Substitutions in an antibody Fv against a Streptomyces KOW domain-containing protein

The target is a KOW domain-containing protein from Streptomyces: MVGLITAGAVDAHLPLLTRTIQQRHRQVREKDAQRAMAAVPLGARVRINRTAVPQYLRGTTGTVTGFTGRKVEILLDRSHGRCGSCLVRVGPLSVDVLDPG

The starting Fv, with heavy (HC) and light (LC) chains each numbered sequentially: VH: QVQLQQSGAELVRPGTSVKVSCKASGYTFTSHNIQWIKQRPGQGLEWIGVIDPESGGTDYNANFKGKATLTADKSSSIVYMQLSSLTSDDSAVYFCAREDHGLGGASAYWGQGTTLTVSS VL: DVVMTQTPLSLPVSLGDQASISCSSSQSEEYDGVVALRHWYLQKPGQSPKLLIYKVSNRASGVPDRFSGSGSGTYFTLKISRVEAEDLGVYFCSQRFGNDVTFGGGTKLEIK

All structures and outcomes here come from computational prediction, and none is measured.

1. Is a variant with tyrosine in place of LC Glu30 likely to gain or lose affinity? Prediction: likely to lose it. In the starting design, the first baseline, this CDR-L1 glutamate forms salt bridges with target Lys71 and Arg89 and lies against the arginine. Tyrosine offers these basic residues no negative charge, which may explain the loss, though the variant cannot be placed reliably on the target.

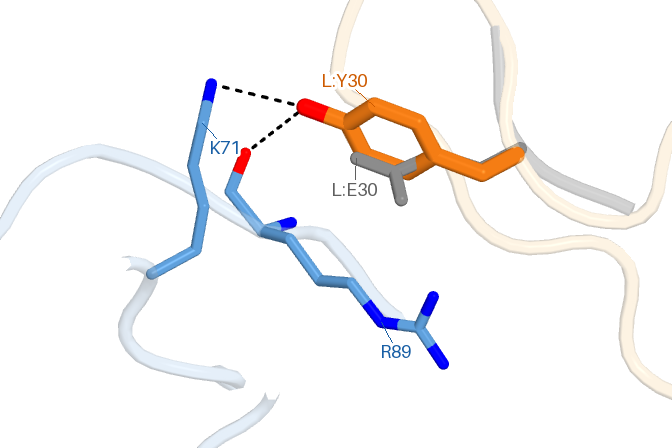
Tyrosine (orange) in place of LC Glu30 (gray), with target Lys71 and Arg89 in blue. Each close-up shows one of several predicted models, with close polar atoms joined by dashes; the text goes by what most predictions agree on, which may be fewer bonds.

2. Is the target expected to be bound less tightly with asparagine in place of HC Asp52 and glutamine in place of LC Glu30? Prediction: yes, less tightly. In the baseline, HC Asp52 in CDR-H2 pairs with target Arg78, so these amides remove charge from separate parts of the interface. The variant's pose is uncertain, and this step alone cannot divide the cost between them.

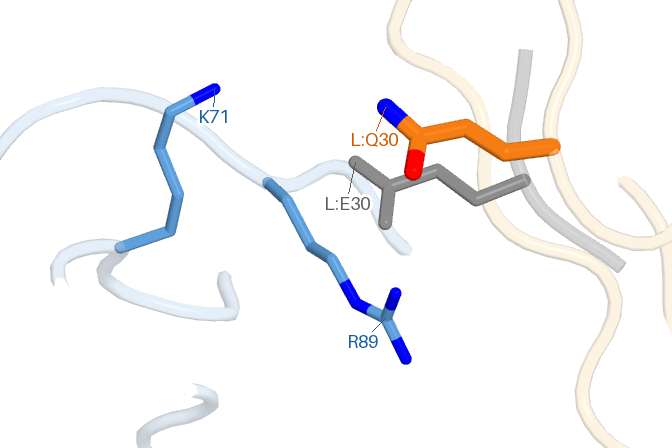
Glutamine in place of LC Glu30, with target Lys71 and Arg89.

3. Would glutamine in place of LC Glu30, on its own, help or hurt the interaction? Prediction: hurt. No dependable pose emerges, but glutamine is nearly the shape of glutamate and can still form hydrogen bonds. The loss therefore suggests that the charge itself matters beside target Lys71 and Arg89.

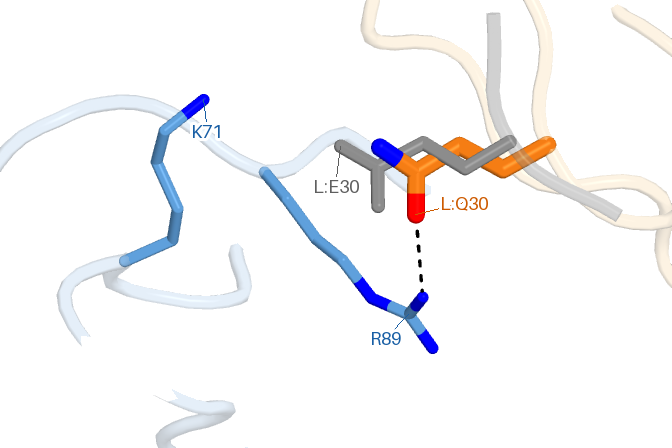
Glutamine in place of LC Glu30, shown with target Lys71 and Arg89.

4. What happens to binding with tyrosine in place of HC Glu99 and isoleucine in place of LC Gly98? Prediction: it probably improves. The CDR-L3 glycine only grazes target Arg82, Cys83 and Cys86, whereas isoleucine rests against Arg82 and Cys86, plausibly filling unused space. HC position 99, in CDR-H3, has no lasting target contact either way. Elsewhere, LC Val34 trades target Cys83 for Tyr56. Both substitutions enter the baseline, their separate effects unresolved by this step.

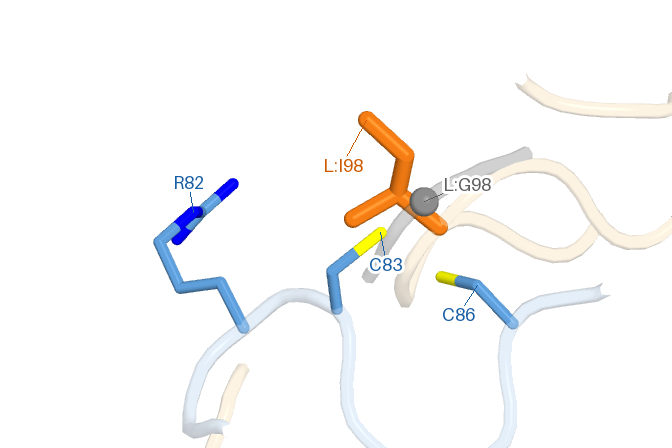
Isoleucine in place of LC Gly98, with target Arg82, Cys83 and Cys86.

5. Is lysine in place of LC Arg96 likely to raise or lower affinity? Prediction: likely to raise it. The CDR-L3 arginine hydrogen-bonds to the backbone of target Gly84 and Ser85, and lysine keeps only the Gly84 bond. Meanwhile, LC Ile98 gains packing against target Tyr56, HC His101 meets target Asp77, and the HC Ser31 backbone bonds to target Arg78. The smaller cation may let other loops settle better. Lysine joins the baseline.

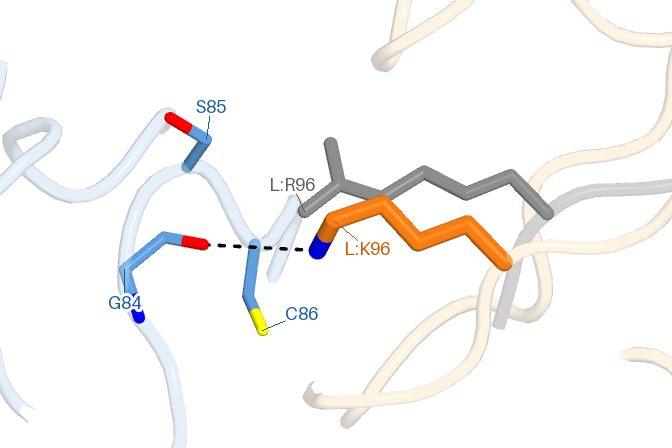
Lysine in place of LC Arg96, with target Gly84, Ser85 and Cys86.

6. Is the target expected to be bound less tightly with glycine back in place of LC Ile98? Prediction: yes, less tightly. Packing against target Tyr56 and Arg82 gives way to glancing contact with Cys83 and Cys86, and LC Asn99 stops leaning on target Arg82. This reversal isolates the isoleucine from step 4 and suggests that its nonpolar bulk is useful. Isoleucine stays.

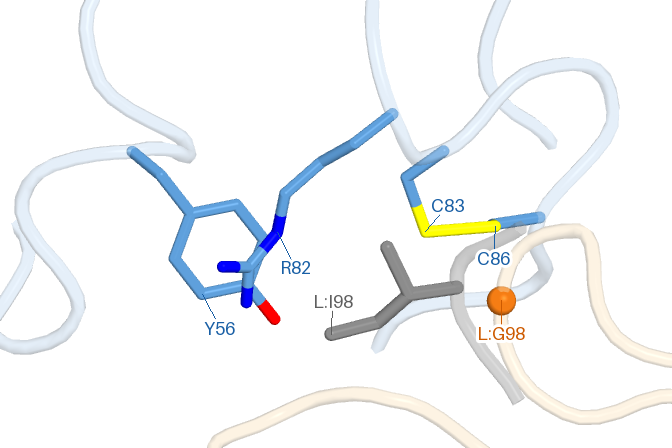
Glycine in place of LC Ile98, with target Tyr56, Arg82, Cys83 and Cys86.

7. Would aspartate in place of LC Glu30, with arginine in place of LC Asn99, help or hurt? Prediction: hurt badly. Aspartate keeps the charge but may fall short of target Lys71 and Arg89. LC Asn99 hydrogen-bonds to the backbone of target Gly81 and Arg82, where an arginine would put like charges close together. Either could be responsible, and there is no trustworthy pose to consult.

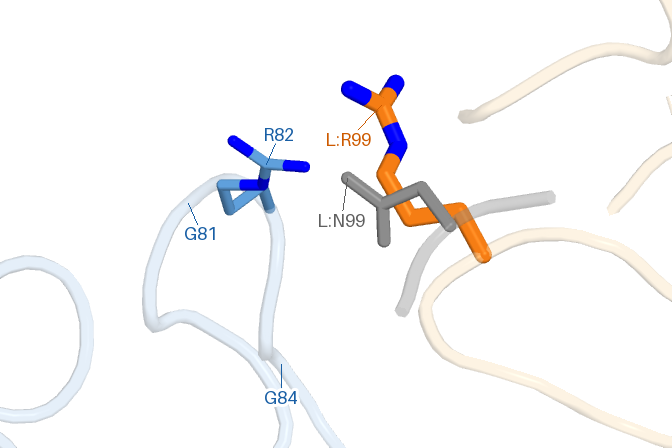
Arginine in place of LC Asn99, with target Gly81, Arg82 and Gly84.

8. What happens to binding with alanine in place of HC Thr30? Prediction: it probably stays level. This CDR-H1 residue hydrogen-bonds to target Arg78 through its own backbone, and alanine does the same, so the threonine side chain appears dispensable. With nothing gained, the baseline keeps threonine.

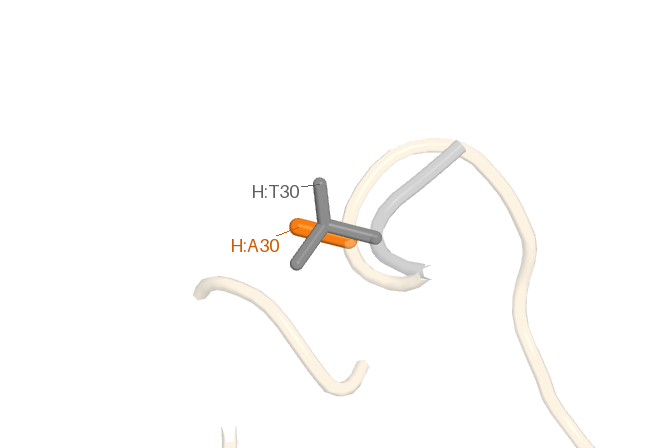
Alanine in place of HC Thr30, with no target residue near enough to be drawn.

9. Is a variant with isoleucine in place of LC Val34 and glycine in place of LC Val35 likely to gain or lose affinity? Prediction: likely to lose a great deal. In CDR-L1, Val34 sits against target Tyr56 and Cys86, while Val35 bonds backbone to backbone with Leu87 in a target strand and packs against Leu87 and Arg89. Glycine could loosen that pairing and isoleucine could crowd its neighbours, but the variant's placement is too uncertain to tell.

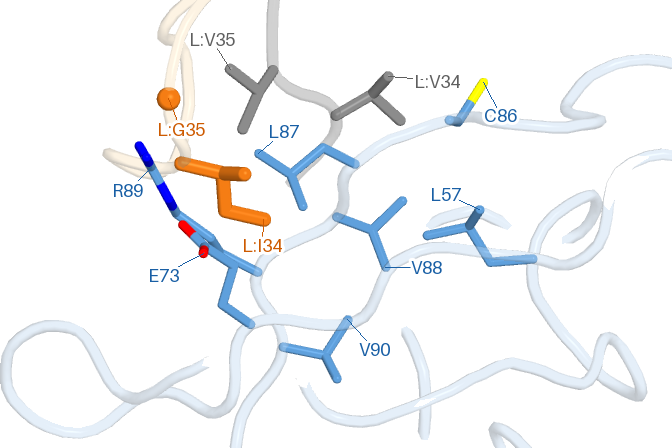
Isoleucine and glycine in place of LC Val34 and Val35, overlaid on the baseline pose, with target Leu57, Glu73 and Cys86 through Val90.

10. Is the target expected to be bound less tightly with glutamine in place of LC Glu29? Prediction: yes, less tightly. Neither residue contacts the target consistently, so direct contacts do not explain this. The effect may be indirect, since in CDR-L3 Lys96 loses its bond to target Gly84, Ile98 its packing with target Tyr56, and Asn99 its packing with target Arg82.

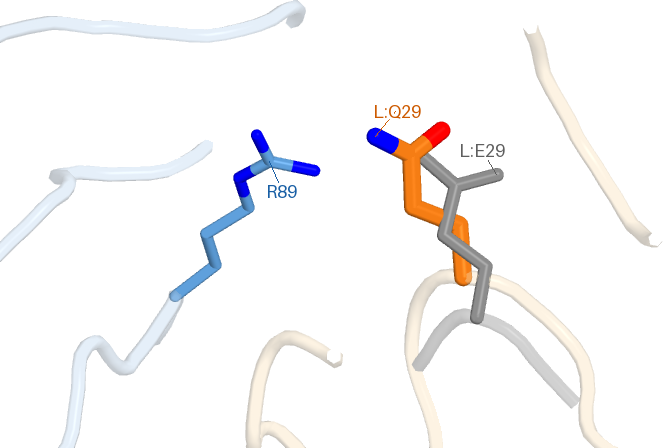
Glutamine in place of LC Glu29, with target Arg89.

11. Would tyrosine in place of LC Leu37 help or hurt the interaction? Prediction: hurt severely. This CDR-L1 leucine makes a nonpolar contact with target Leu87. A larger, rigid ring with a polar tip may not fit there, although the lack of a reliable pose leaves any clash unconfirmed.

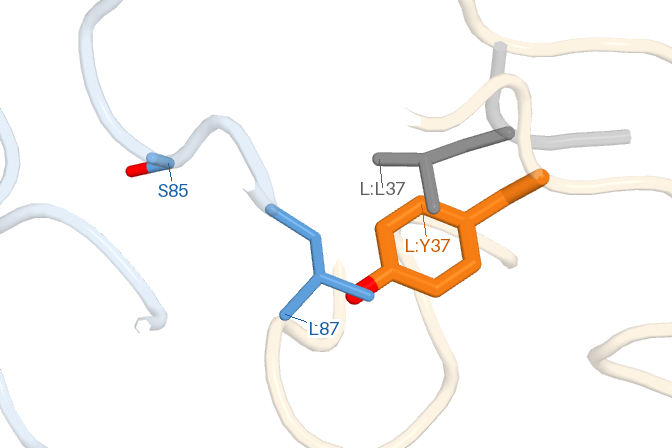
Tyrosine in place of LC Leu37, with target Ser85 and Leu87.

12. What happens to binding with phenylalanine in place of HC His32 and leucine in place of LC Val34? Prediction: it probably deteriorates sharply. The CDR-H1 histidine only brushes target Arg78, while the valine nestles against target Tyr56 and Cys86. As in step 9, a larger residue at LC position 34 accompanies an unresolved pose. That hints at limited room, but neither step tests the position alone.

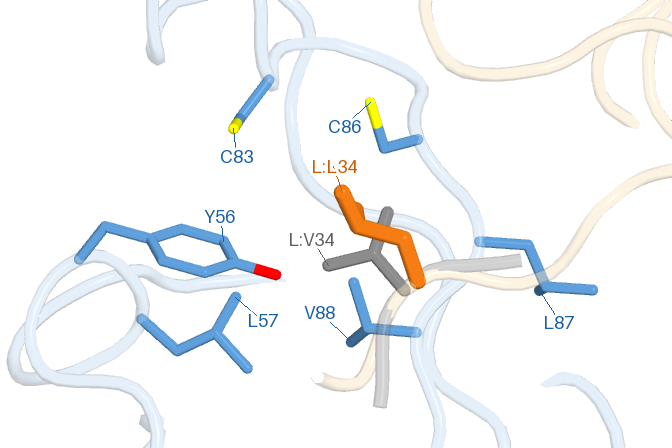
Leucine in place of LC Val34, with target Tyr56, Leu57, Cys83 and Cys86 through Val88.

13. Is affinity likely to rise or fall with glycine in place of HC Asp52 and glutamate in place of LC Lys96? Prediction: likely to fall steeply. Glycine cannot supply the aspartate's salt bridge to target Arg78 or its hydrogen bond to Ser79. Glutamate cannot donate a hydrogen bond to the target Gly84 backbone as lysine does. Both losses are plausible causes, though the variant has no well-defined pose.

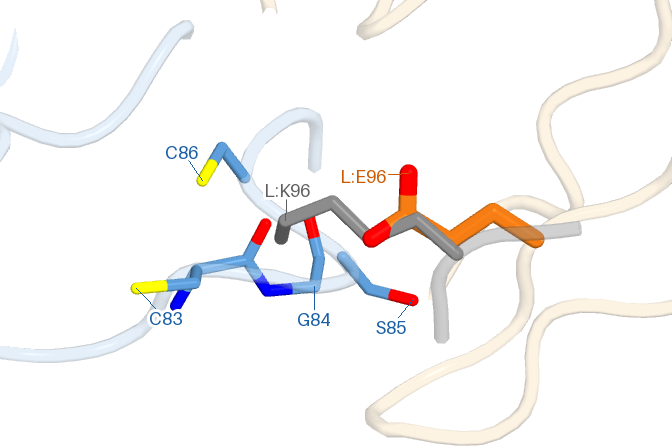
Glutamate in place of LC Lys96, with target Cys83, Gly84, Ser85 and Cys86.

14. Is the target expected to be bound less tightly with leucine in place of HC Gly104 and isoleucine in place of LC Val101? Prediction: no, more tightly. The CDR-H3 glycine has no persistent contact, but leucine reaches target Leu75. LC position 101 has no steady partner before or after, and HC Glu54 loses its salt bridge to target Arg78. The new nonpolar contact may outweigh that loss, though neither substitution is tested alone. Both enter the baseline.

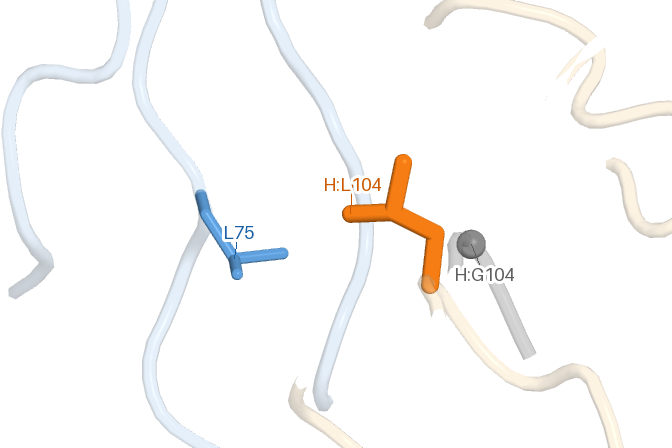
Leucine in place of HC Gly104, with target Leu75.

15. Would arginine in place of LC Leu37 help or hurt? Prediction: hurt greatly. Arginine still meets target Leu87, and it adds packing with Cys86 and a hydrogen bond to the Ser85 backbone. However, HC Leu104 shifts from target Leu75 to Thr65, HC His101 loses its packing with target Asp77, and LC Asp32 leaves target Pro54. The long, charged side chain seems to gain its contacts at the expense of the surrounding fit.

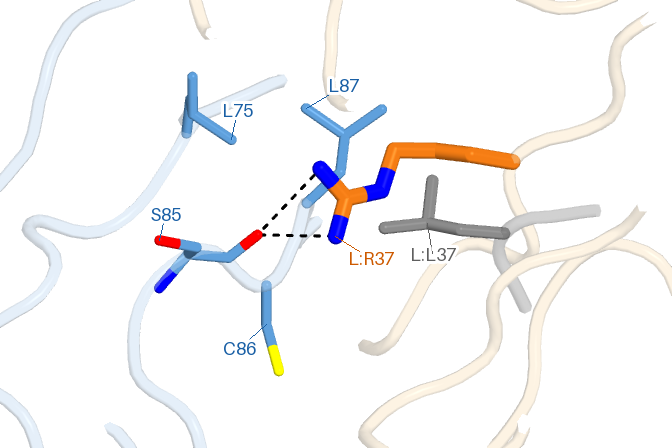
Arginine in place of LC Leu37, with target Leu75, Ser85, Cys86 and Leu87.

16. What happens to binding with glutamine in place of HC Ser31 and tyrosine in place of LC Glu30? Prediction: it probably deteriorates. Glutamine preserves the serine's backbone bond to target Arg78. Tyrosine lies against target Arg89 and hydrogen-bonds to its backbone and to Lys71, but the salt bridges are gone. Together with steps 1 and 3, this suggests that neutral hydrogen bonds are a poor exchange for charge pairing here.

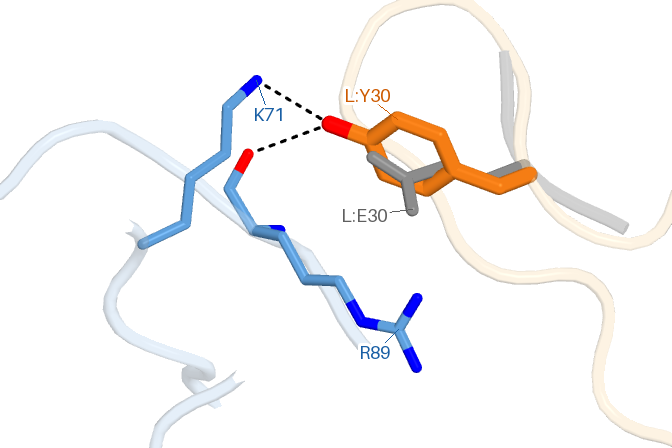
Tyrosine in place of LC Glu30, with target Lys71 and Arg89.

17. Is a variant with asparagine in place of LC Asp32 and isoleucine in place of LC Leu37 likely to gain or lose affinity? Prediction: likely to lose heavily. LC position 32 trades packing against target Pro54 for a backbone hydrogen bond to Tyr56, and isoleucine still touches target Leu87. Despite gains elsewhere, including a salt bridge from LC Glu29 to target Arg89, packing is lost between HC Asn33 and target Arg78, LC Val34 and target Cys86, and LC Ile98 and target Arg82. Either the lost charge or the altered branching could be unsettling the fit.

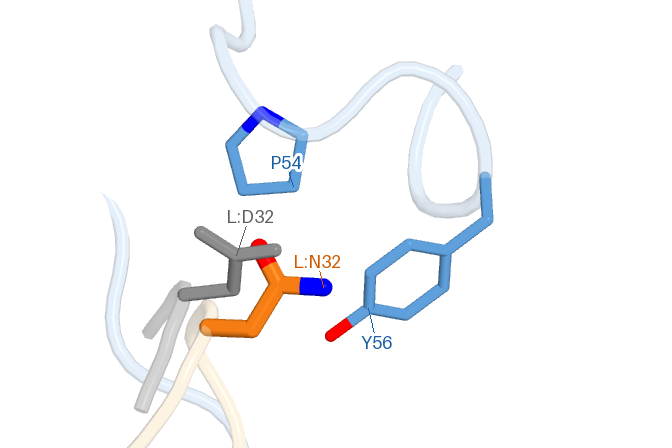
Asparagine in place of LC Asp32, with target Pro54 and Tyr56.

The best design overall is the baseline from step 14, carrying HC Tyr99 and Leu104 with LC Lys96, Ile98 and Ile101. It is predicted to be far better than the starting design, with moderate confidence in its modelled interface.

Its sequence: VH: QVQLQQSGAELVRPGTSVKVSCKASGYTFTSHNIQWIKQRPGQGLEWIGVIDPESGGTDYNANFKGKATLTADKSSSIVYMQLSSLTSDDSAVYFCARYDHGLLGASAYWGQGTTLTVSS VL: DVVMTQTPLSLPVSLGDQASISCSSSQSEEYDGVVALRHWYLQKPGQSPKLLIYKVSNRASGVPDRFSGSGSGTYFTLKISRVEAEDLGVYFCSQKFINDITFGGGTKLEIK

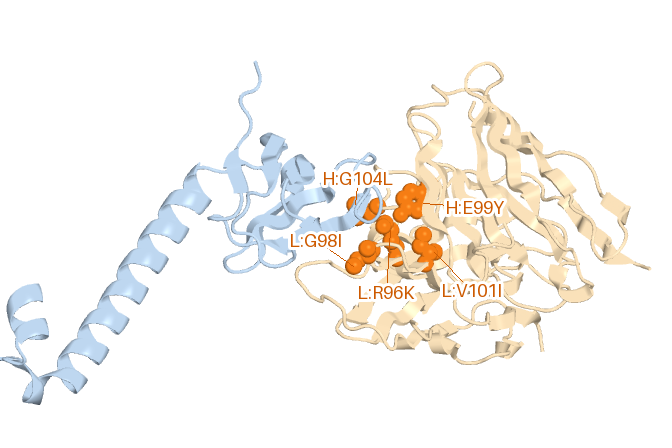
The final complex, with the target in pale blue, the binder in pale orange and the side chains that differ from the start as orange spheres.

The predictions favor a binder whose CDR-L1 fits closely along the target strand from Cys86 to Arg89, with backbone hydrogen bonds from LC Gly33 and Val35. Glutamate is preferred at LC position 30, facing target Lys71 and Arg89. Leucine is preferred at LC position 37, apparently for its shape as well as its nonpolar character. The valines at LC positions 34 and 35 are best kept, although that evidence comes from paired substitutions.

Around that strand, the predictions favor isoleucine at LC position 98 against target Tyr56 and Arg82, and lysine at LC position 96 by the target Gly84 backbone. Less directly, they support an acid at HC position 52 for target Arg78 and a leucine at HC position 104 for target Leu75. HC Asn33, HC His101 and LC Lys55 also contact the target in the final model but are untested.

The computed results argue against neutralizing LC Glu29 or Glu30, putting tyrosine or arginine at LC position 37, or stripping the side chain from LC position 98. Added nonpolar bulk looks most promising where a glycine leaves room beside the target, and risky where a side chain already packs closely.